# Editing a minibinder against a DHHA1 domain

The target was a DHHA1 domain-containing protein from a Marinimicrobia bacterium, and the sequence used may represent a single domain of it. The binding site spanned helices, strands and loops, mixing hydrophobic side chains with charged ones.

Target sequence: MGNILSNLTFECDNELAWFIIDKSTLDECDSTPEEVGGLTDFVRTIRGVEVALMILDSGHDTCRINYRSKGKYIINGIAKTLGGGGHPLAAGAVLEGSMETVLPKVLNETKQSLQEQKYQSK

Starting minibinder, 65 residues: MTREEVRELLRDYFREVRRRPDTEEVLREVAEKYGLSEDEFSEATEDISPQDLLEIAIEVLKELN

The predicted pose of the binder on its target:
Amino acid sequence: MGNILSNLTFECDNELAWFIIDKSTLDECDSTPEEVGGLTDFVRTIRGVEVALMILDSGHDTCRINYRSKGKYIINGIAKTLGGGGHPLAAGAVLEGSMETVLPKVLNETKQSLQEQKYQSK
Amino acid sequence: MTREEVRELLRDYFREVRRRPDTEEVLREVAEKYGLSEDEFSEATEDISPQDLLEIAIEVLKELN
């Protein structure tokens, strides 16, 4: 079911666009993490999107998180909270757990951060 | 842009991503080859649903490998 098509979901007044890449899709692409990360940069260009988030099921109870920002929000702090890091507009993390466990945690941290930044950016 | 034009741009984009680690600059440069700034690219793809855009990108990644 999730292996046939990836669904792009919008939250935070359509400023956050997120999608998952399951293990099956990753295997079919036979791509490096850098190449798959290019999807996140492309999704960032969709009109209205300020932050693009990809959650990648790497298998072996491990998920990779990839963020790209158009500039309104910084996302390296979110990535750092998740145990990763990077640049203010391009960052990521690697988390232990299944997609079922990781996804709600990542989404909650992301939404909370974007809401806080929006409030503080008087 | 048509779906086919987006597909061609994305082929160029993902080919370059394999050669270079800087994906943000690669996308901007490839769009410029098609005469589009990032803002113009965002507007030029408005007629294609966001879901279709993601599906096209995944299809291109699959076909390049």

All structures and binding effects described here came from a prediction model, not from laboratory measurement. In each round, a script edited the incumbent, the leading design at that point, and the variant was compared with it.

## Round 1: Thr23→Asn

Thr23→Asn was favored by the calculation and became the incumbent. In a binder loop, threonine had hydrogen-bonded to the target's Asp41, whereas asparagine found no lasting partner. The binder's Asp22 also came near the target's Glu34, a like charge. These contacts did not explain the gain.

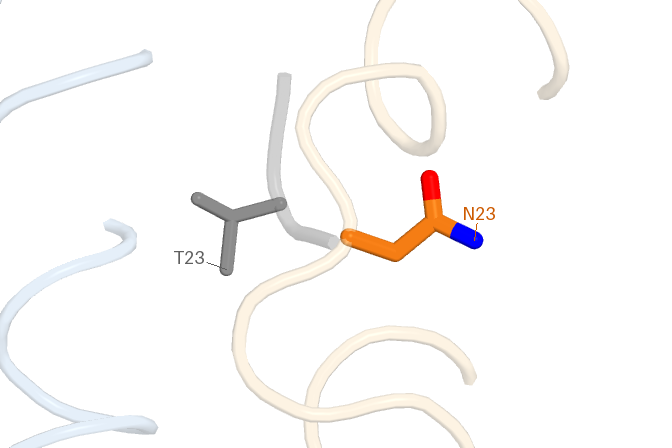
Thr23→Asn, with the old binder overlaid on the new pose, the old side chain gray and the new one orange; target residues, blue in close-ups, are too distant to appear. These views use one predicted model apiece and draw its polar contacts as dashes; a bond that most other predictions lack is treated as absent in the text.

## Round 2: Glu55→Met

With Glu55→Met, predicted affinity stayed about level, and the incumbent remained. This helix 4 glutamate had only grazed the target's Leu5, and methionine made no consistent contact. A few interactions elsewhere faded, some attractive and one repulsive, with little net effect.

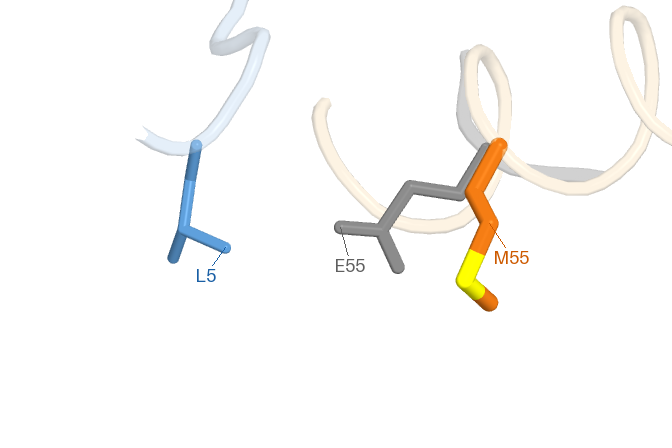
Glu55→Met beside the target's Leu5.

## Round 3: Leu10→Phe + Glu55→Asp

Computed binding went down sharply with Leu10→Phe + Glu55→Asp, and the pair was dropped. In helix 1, phenylalanine met the target's Phe42 as leucine had, while Asp55 rested against the target's Leu5. The binder's Leu53 lost touch with the target's Ile46. The larger ring may have crowded the interface, but neither edit was tested alone.

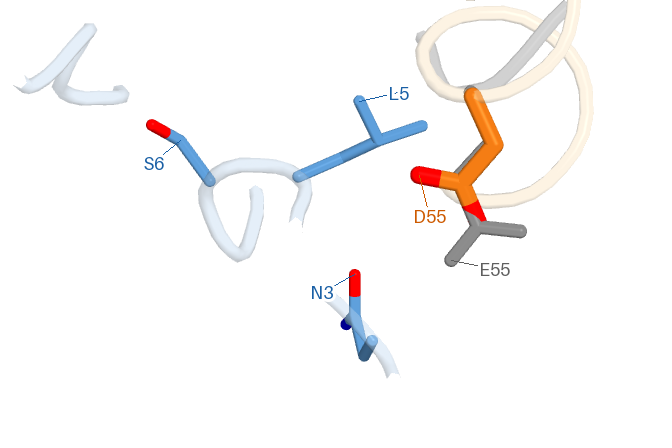
Glu55→Asp with the target's Asn3, Leu5 and Ser6.

## Round 4: Leu54→Glu

Leu54→Glu was strongly disfavored by the calculation and was discarded. From helix 4, leucine had nestled against the target's Ser6, Leu8 and Phe19. With glutamate, the model could not place the binder reliably. Burying a charge costs favorable interactions with water, and this largely hydrophobic patch probably offered little in return.

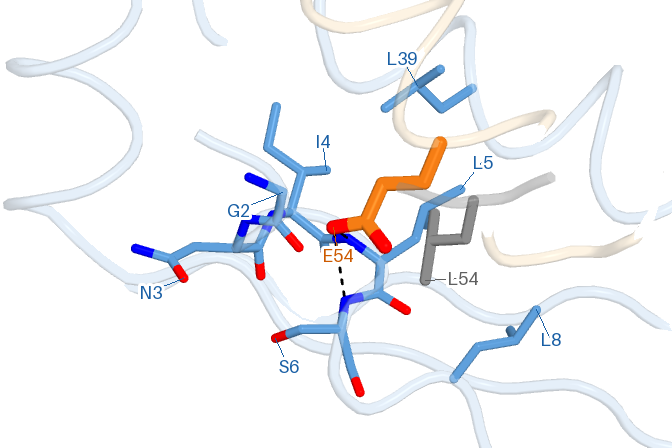
Leu54→Glu among target residues including Leu5, Ser6, Leu8 and Leu39.

## Round 5: Ser42→Tyr

The predicted effect of Ser42→Tyr was strongly negative, so serine stayed. Sitting in helix 3, it had hydrogen-bonded to the backbone of the target's Thr45. Tyrosine also bonded to Thr45 and leaned against it and Ile46, but the salt bridge from the binder's Glu38 to the target's Arg44 disappeared. Making room for the ring may have displaced the helix.

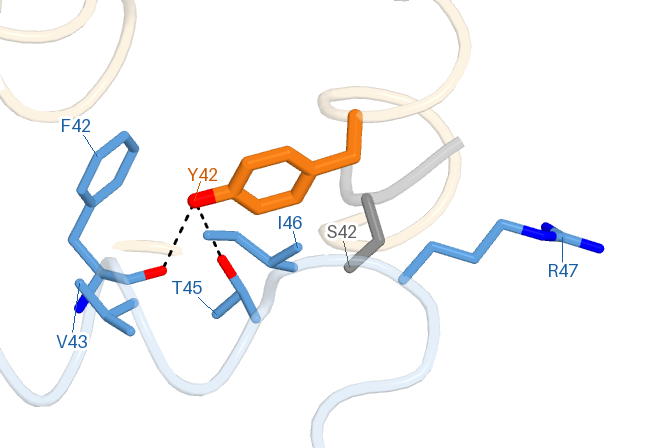
Ser42→Tyr near the target's Thr45, Ile46 and Arg47.

## Round 6: Leu54→Gly

Leu54→Gly made predicted affinity fall steeply and was rejected. Glycine had no side chain to cover the target's Ser6, Leu8 and Phe19, and no dependable binding arrangement emerged. Since this edit added no charge, it suggested that leucine's hydrophobic bulk mattered in itself. Glycine may also have loosened the helix.

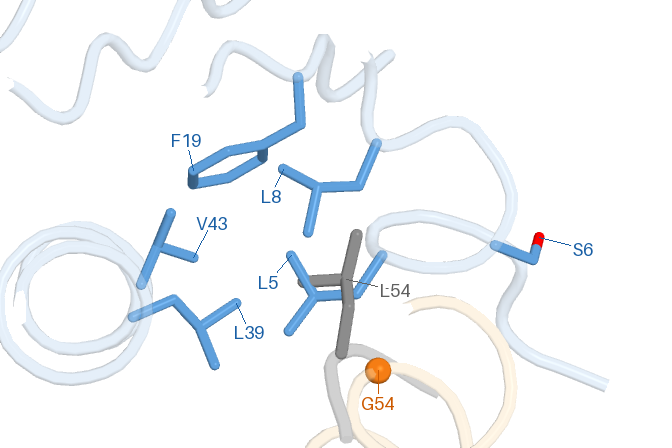
Leu54→Gly with the target's Ser6, Leu8, Phe19 and Leu39.

## Round 7: Tyr13→Ser + Leu53→Ala

For Tyr13→Ser + Leu53→Ala, computed binding went far down, leaving the incumbent in place. Tyrosine in helix 1 had lain against the target's Gly38 and hydrogen-bonded to its backbone, while leucine in helix 4 had covered the target's Phe42 and Ile46. With both shortened, the binder's position became uncertain. Either loss could have been responsible.

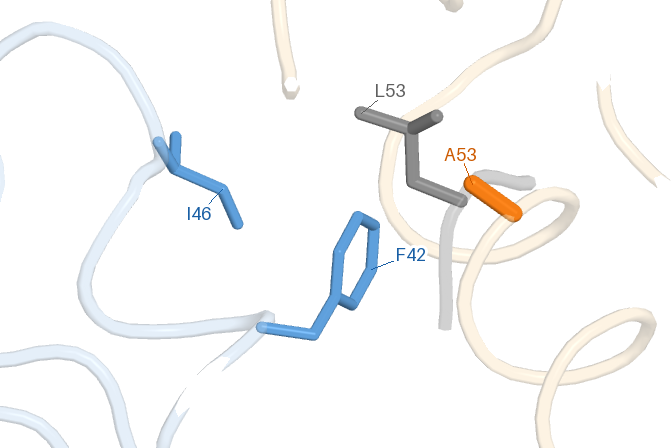
Leu53→Ala facing the target's Phe42 and Ile46.

## Round 8: Pro50→Thr

Pro50→Thr had a large negative predicted effect and was set aside. Threonine touched the target's Phe10 and Ile46, just as proline had. Further along helix 4, however, Leu53 lost the target's Ile46 and Leu54 lost its Leu8. Proline's rigid ring may have set the start of the helix so that these leucines sat properly.

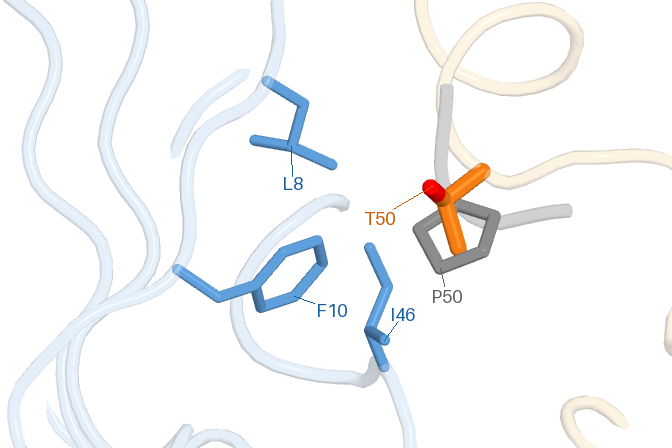
Pro50→Thr with the target's Leu8, Phe10 and Ile46.

## Round 9: Asp22→Lys + Lys62→Arg

Predicted affinity rose with Asp22→Lys + Lys62→Arg, and both edits entered the incumbent. In the loop, lysine removed a negative charge near the target's Glu34, though it only brushed that residue. In helix 4, arginine kept the salt bridge to the target's Glu28 but gave up lysine's close fit against Glu28 and Cys29. Reduced repulsion was a plausible cause, but the two contributions could not be separated.

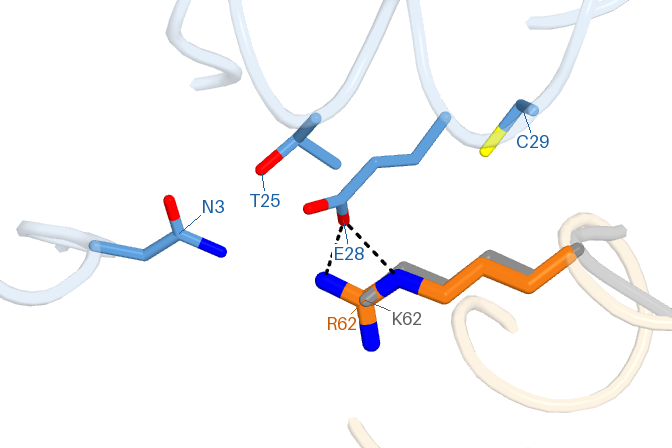
Lys62→Arg near the target's Thr25, Glu28 and Cys29.

## Round 10: Gln51→Glu + Leu61→Phe

The calculation disfavored Gln51→Glu + Leu61→Phe, and neither helix 4 edit was kept. Glutamine had touched the target's Asn7 and hydrogen-bonded to the backbone of Leu8. Glutamate, lacking an amide to donate such a bond, hardly engaged.

Phenylalanine retained leucine's target neighbors, Cys29, Val36 and Leu39, and also reached Leu26, Ser31 and Glu35. Meanwhile, the binder's Ile58 lost the target's Leu39, and Arg62 traded its salt bridge for a hydrogen bond to the target's Thr25 backbone. Either edit may have caused the decline.

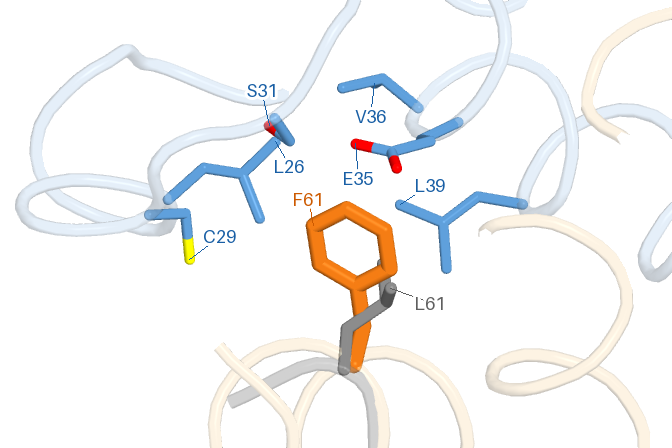
Leu61→Phe among the target's Leu26, Cys29, Val36 and Leu39.

## Round 11: Leu54→Met

With Leu54→Met, computed binding went down, so leucine was retained. Methionine held on to the target's Phe19 but exchanged Leu8 for Leu39 and Val43. The loss was milder than with glutamate or glycine, suggesting that this patch needed hydrophobic bulk and preferred leucine's branched shape to a flexible chain.

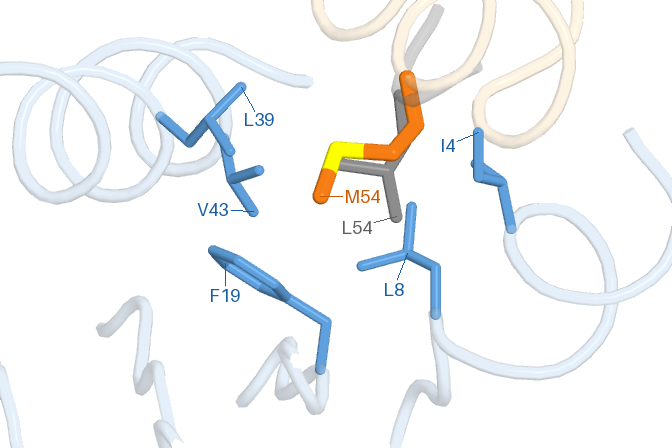
Leu54→Met with the target's Leu8, Phe19, Leu39 and Val43.

## Round 12: Glu55→Arg

Glu55→Arg left predicted affinity essentially unchanged and was not adopted. Neither side chain engaged the target consistently. Together with the methionine result, this tolerance of a reversed charge suggested that position 55 contributed little to the interface.

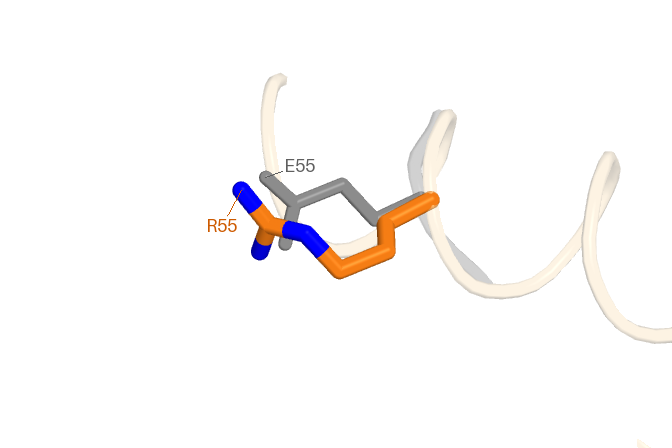
Glu55→Arg, with no target residue near enough to show.

## Round 13: Pro21→Gly

The predicted effect of Pro21→Gly was positive, and this variant took over as incumbent. Both residues only skimmed the target's Glu34 from the loop, but helix 1 gained contacts. Phe14 met the target's Glu35, Val17 reached Glu34, and Arg18 hydrogen-bonded to the backbone of Asp30. A more flexible loop may have let the helix settle closer.

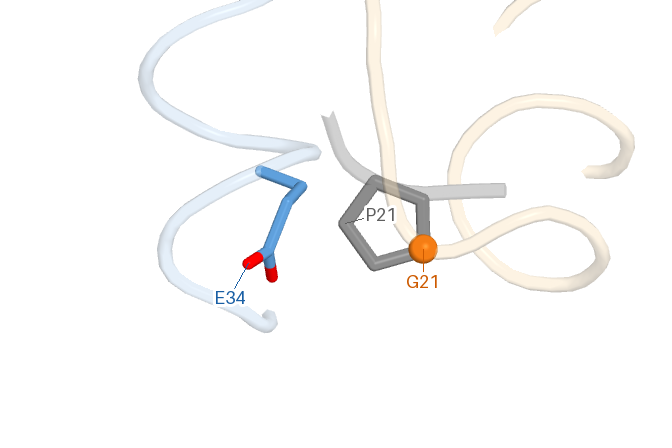
Pro21→Gly beside the target's Glu34.

## Round 14: Val17→Ser + Leu27→His

Val17→Ser + Leu27→His sent computed binding sharply down and was abandoned. Valine in helix 1 had rested against the target's Glu34 and Glu35, and leucine in helix 2 against its Phe42 and Thr45. The variant yielded no trustworthy complex. Both edits swapped nonpolar surface for polar groups, which probably weakened packing, though their separate costs were unknown.

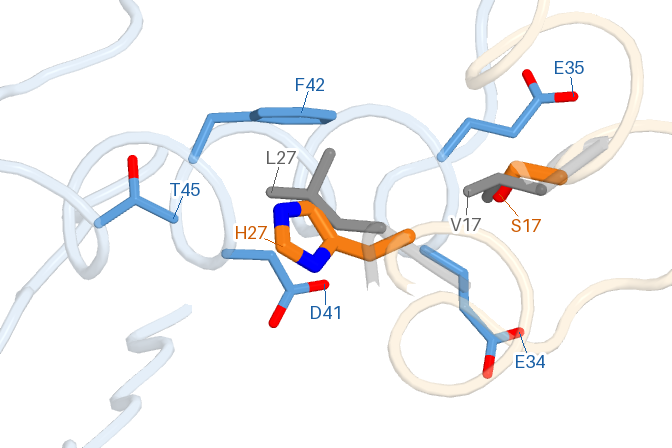
Val17→Ser + Leu27→His with the target's Glu34, Glu35, Phe42 and Thr45.

## Round 15: Asn65→Gln

The calculation was indifferent to Asn65→Gln, and the incumbent stood. The binder's terminal asparagine had touched the target's Cys29 and Asp30, hydrogen-bonding to Ser31 and the Cys29 backbone. The longer glutamine stayed against Cys29 and bonded to the Glu28 backbone instead. The chain end seemed able to use either arrangement.

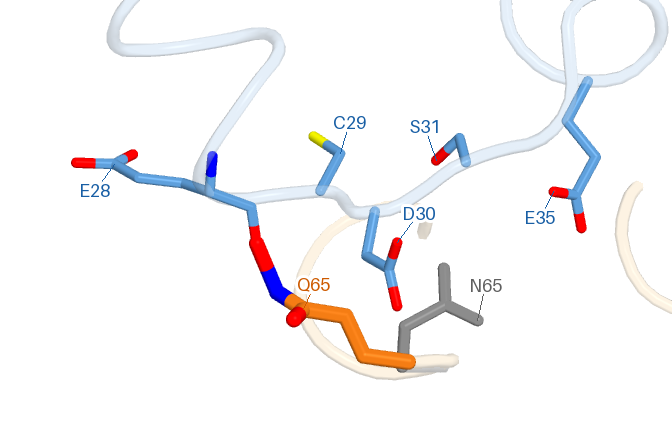
Asn65→Gln near the target's Glu28, Cys29, Asp30 and Ser31.

## Round 16: Asp39→Thr

After Asp39→Thr, computed binding held roughly steady, and the edit was not carried forward. This helix 3 position had no persistent target partner with either residue, which probably explained why removing its charge mattered so little.

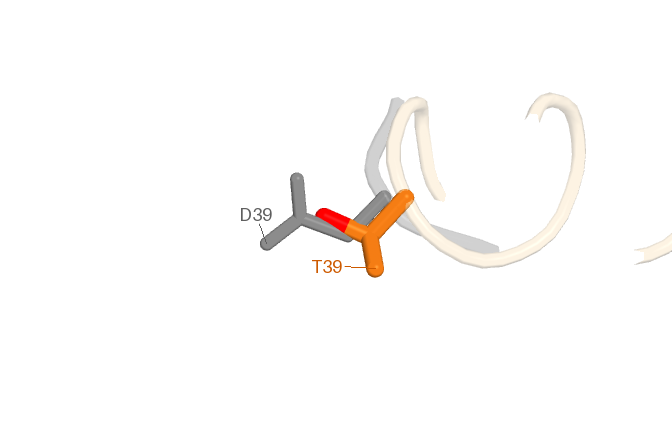
Asp39→Thr, with no target residue within drawing range.

## Round 17: Ile58→Thr

Predicted affinity fell with Ile58→Thr, so isoleucine remained. It had reached from helix 4 to the target's Ile21 and Leu39, while threonine only grazed Leu39. The binder's Arg18 also lost its bond to the target's Asp30 backbone. Threonine is branched like isoleucine, but was probably too short and polar for this hydrophobic spot.

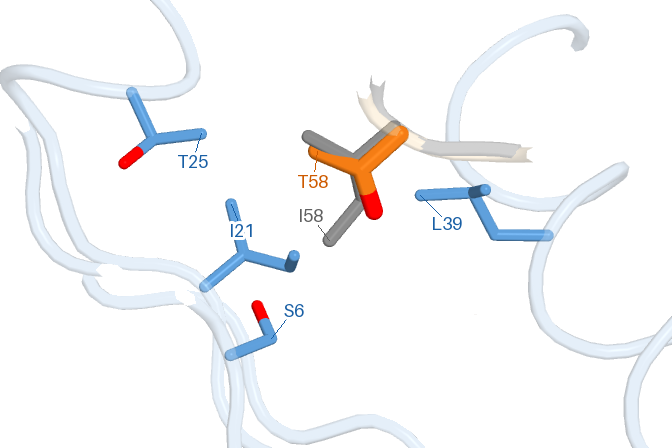
Ile58→Thr with the target's Ile21, Thr25 and Leu39.

## Round 18: Glu43→Asp

The predicted effect of Glu43→Asp was about neutral, and the incumbent was kept. In helix 3, glutamate had scarcely met the target's Arg47, whereas aspartate formed a salt bridge with it. The binder's Arg18 again lost its hydrogen bond to the target's Asp30. The changes may have canceled, or the new bridge may have been worth little against competition from water.

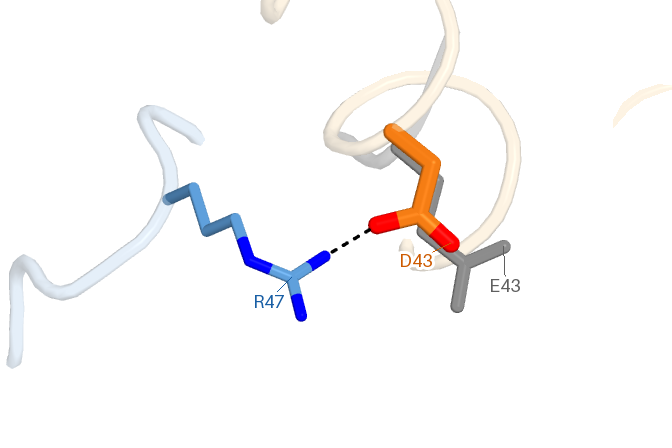
Glu43→Asp beside the target's Arg47.

## Round 19: Tyr13→His + Ala57→Phe

Tyr13→His + Ala57→Phe was heavily disfavored by the calculation and was not retained. Histidine touched the target's Phe42 but lost tyrosine's hydrogen bond and packing at Gly38. In helix 4, alanine had met only the target's Phe42, while phenylalanine extended to Gly38 and Leu39. The binder's Phe14 lost those same residues and Glu35. The new ring may have pushed Phe14 aside, but the lost tyrosine could also have been responsible.

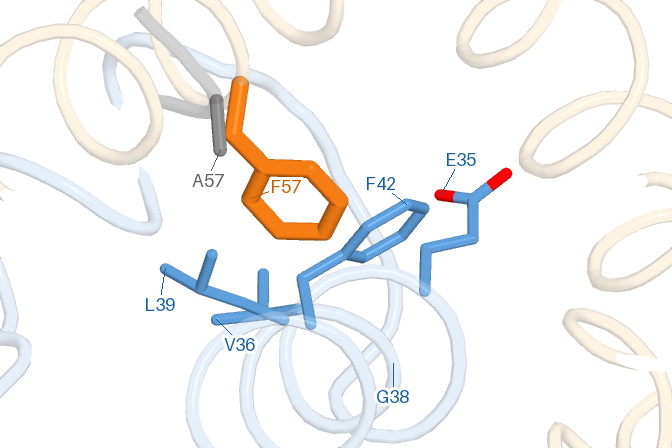
Ala57→Phe with the target's Glu35, Gly38, Leu39 and Phe42.

## The resulting design

The best design was the incumbent from round 13, carrying Pro21→Gly + Asp22→Lys + Thr23→Asn + Lys62→Arg. Its predicted binding was far better than the starting design's, and its interface was modelled with confidence. In this complex, Asn23 did have target partners, touching Gly38 and hydrogen-bonding to Arg68 and the Glu34 backbone.

Final sequence: MTREEVRELLRDYFREVRRRGKNEEVLREVAEKYGLSEDEFSEATEDISPQDLLEIAIEVLRELN

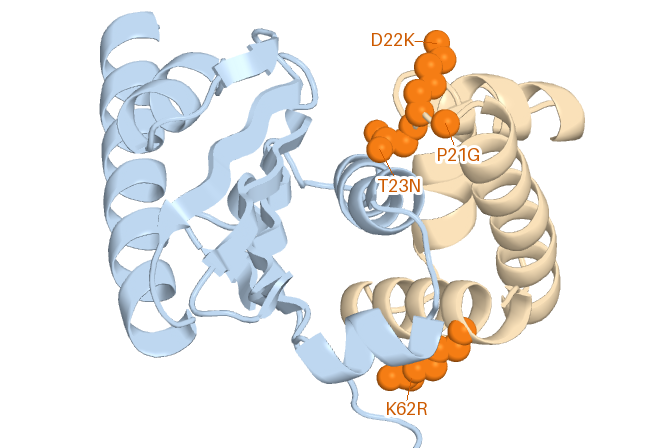
The final complex, with the target pale blue, the binder pale orange and side chains that differ from the start shown as orange spheres.

## What this target wants

The predictions favored a closely fitted hydrophobic face on binder helix 4. Single edits supported Pro50 against the target's Phe10 and Ile46, Leu54 against Leu8 and Phe19, and Ile58 against Ile21 and Leu39. They also favored the small Ser42 over tyrosine beside the target's Thr45.

Paired edits and modelled contacts gave weaker support for keeping the binder's nonpolar Leu10, Leu27, Leu53 and small Ala57 around the target's Phe42. The same held for Tyr13 and Phe14 at the target's Gly38, Val17 by Glu35, Leu61 by Cys29, and the hydrogen-bond donor Gln51 at the Leu8 backbone.

The retained edits lay at the margins: a Gly21, Lys22, Asn23 loop near the target's acidic Glu34, and Arg62 opposite Glu28. Binder positions 39, 43, 55 and 65 tolerated the single edits tried.

The predictions argued against putting charged, polar or undersized side chains on the hydrophobic face. Every variant that added an aromatic ring also fared worse, even when the ring reached more of the target, so new contacts were best judged alongside those they displaced.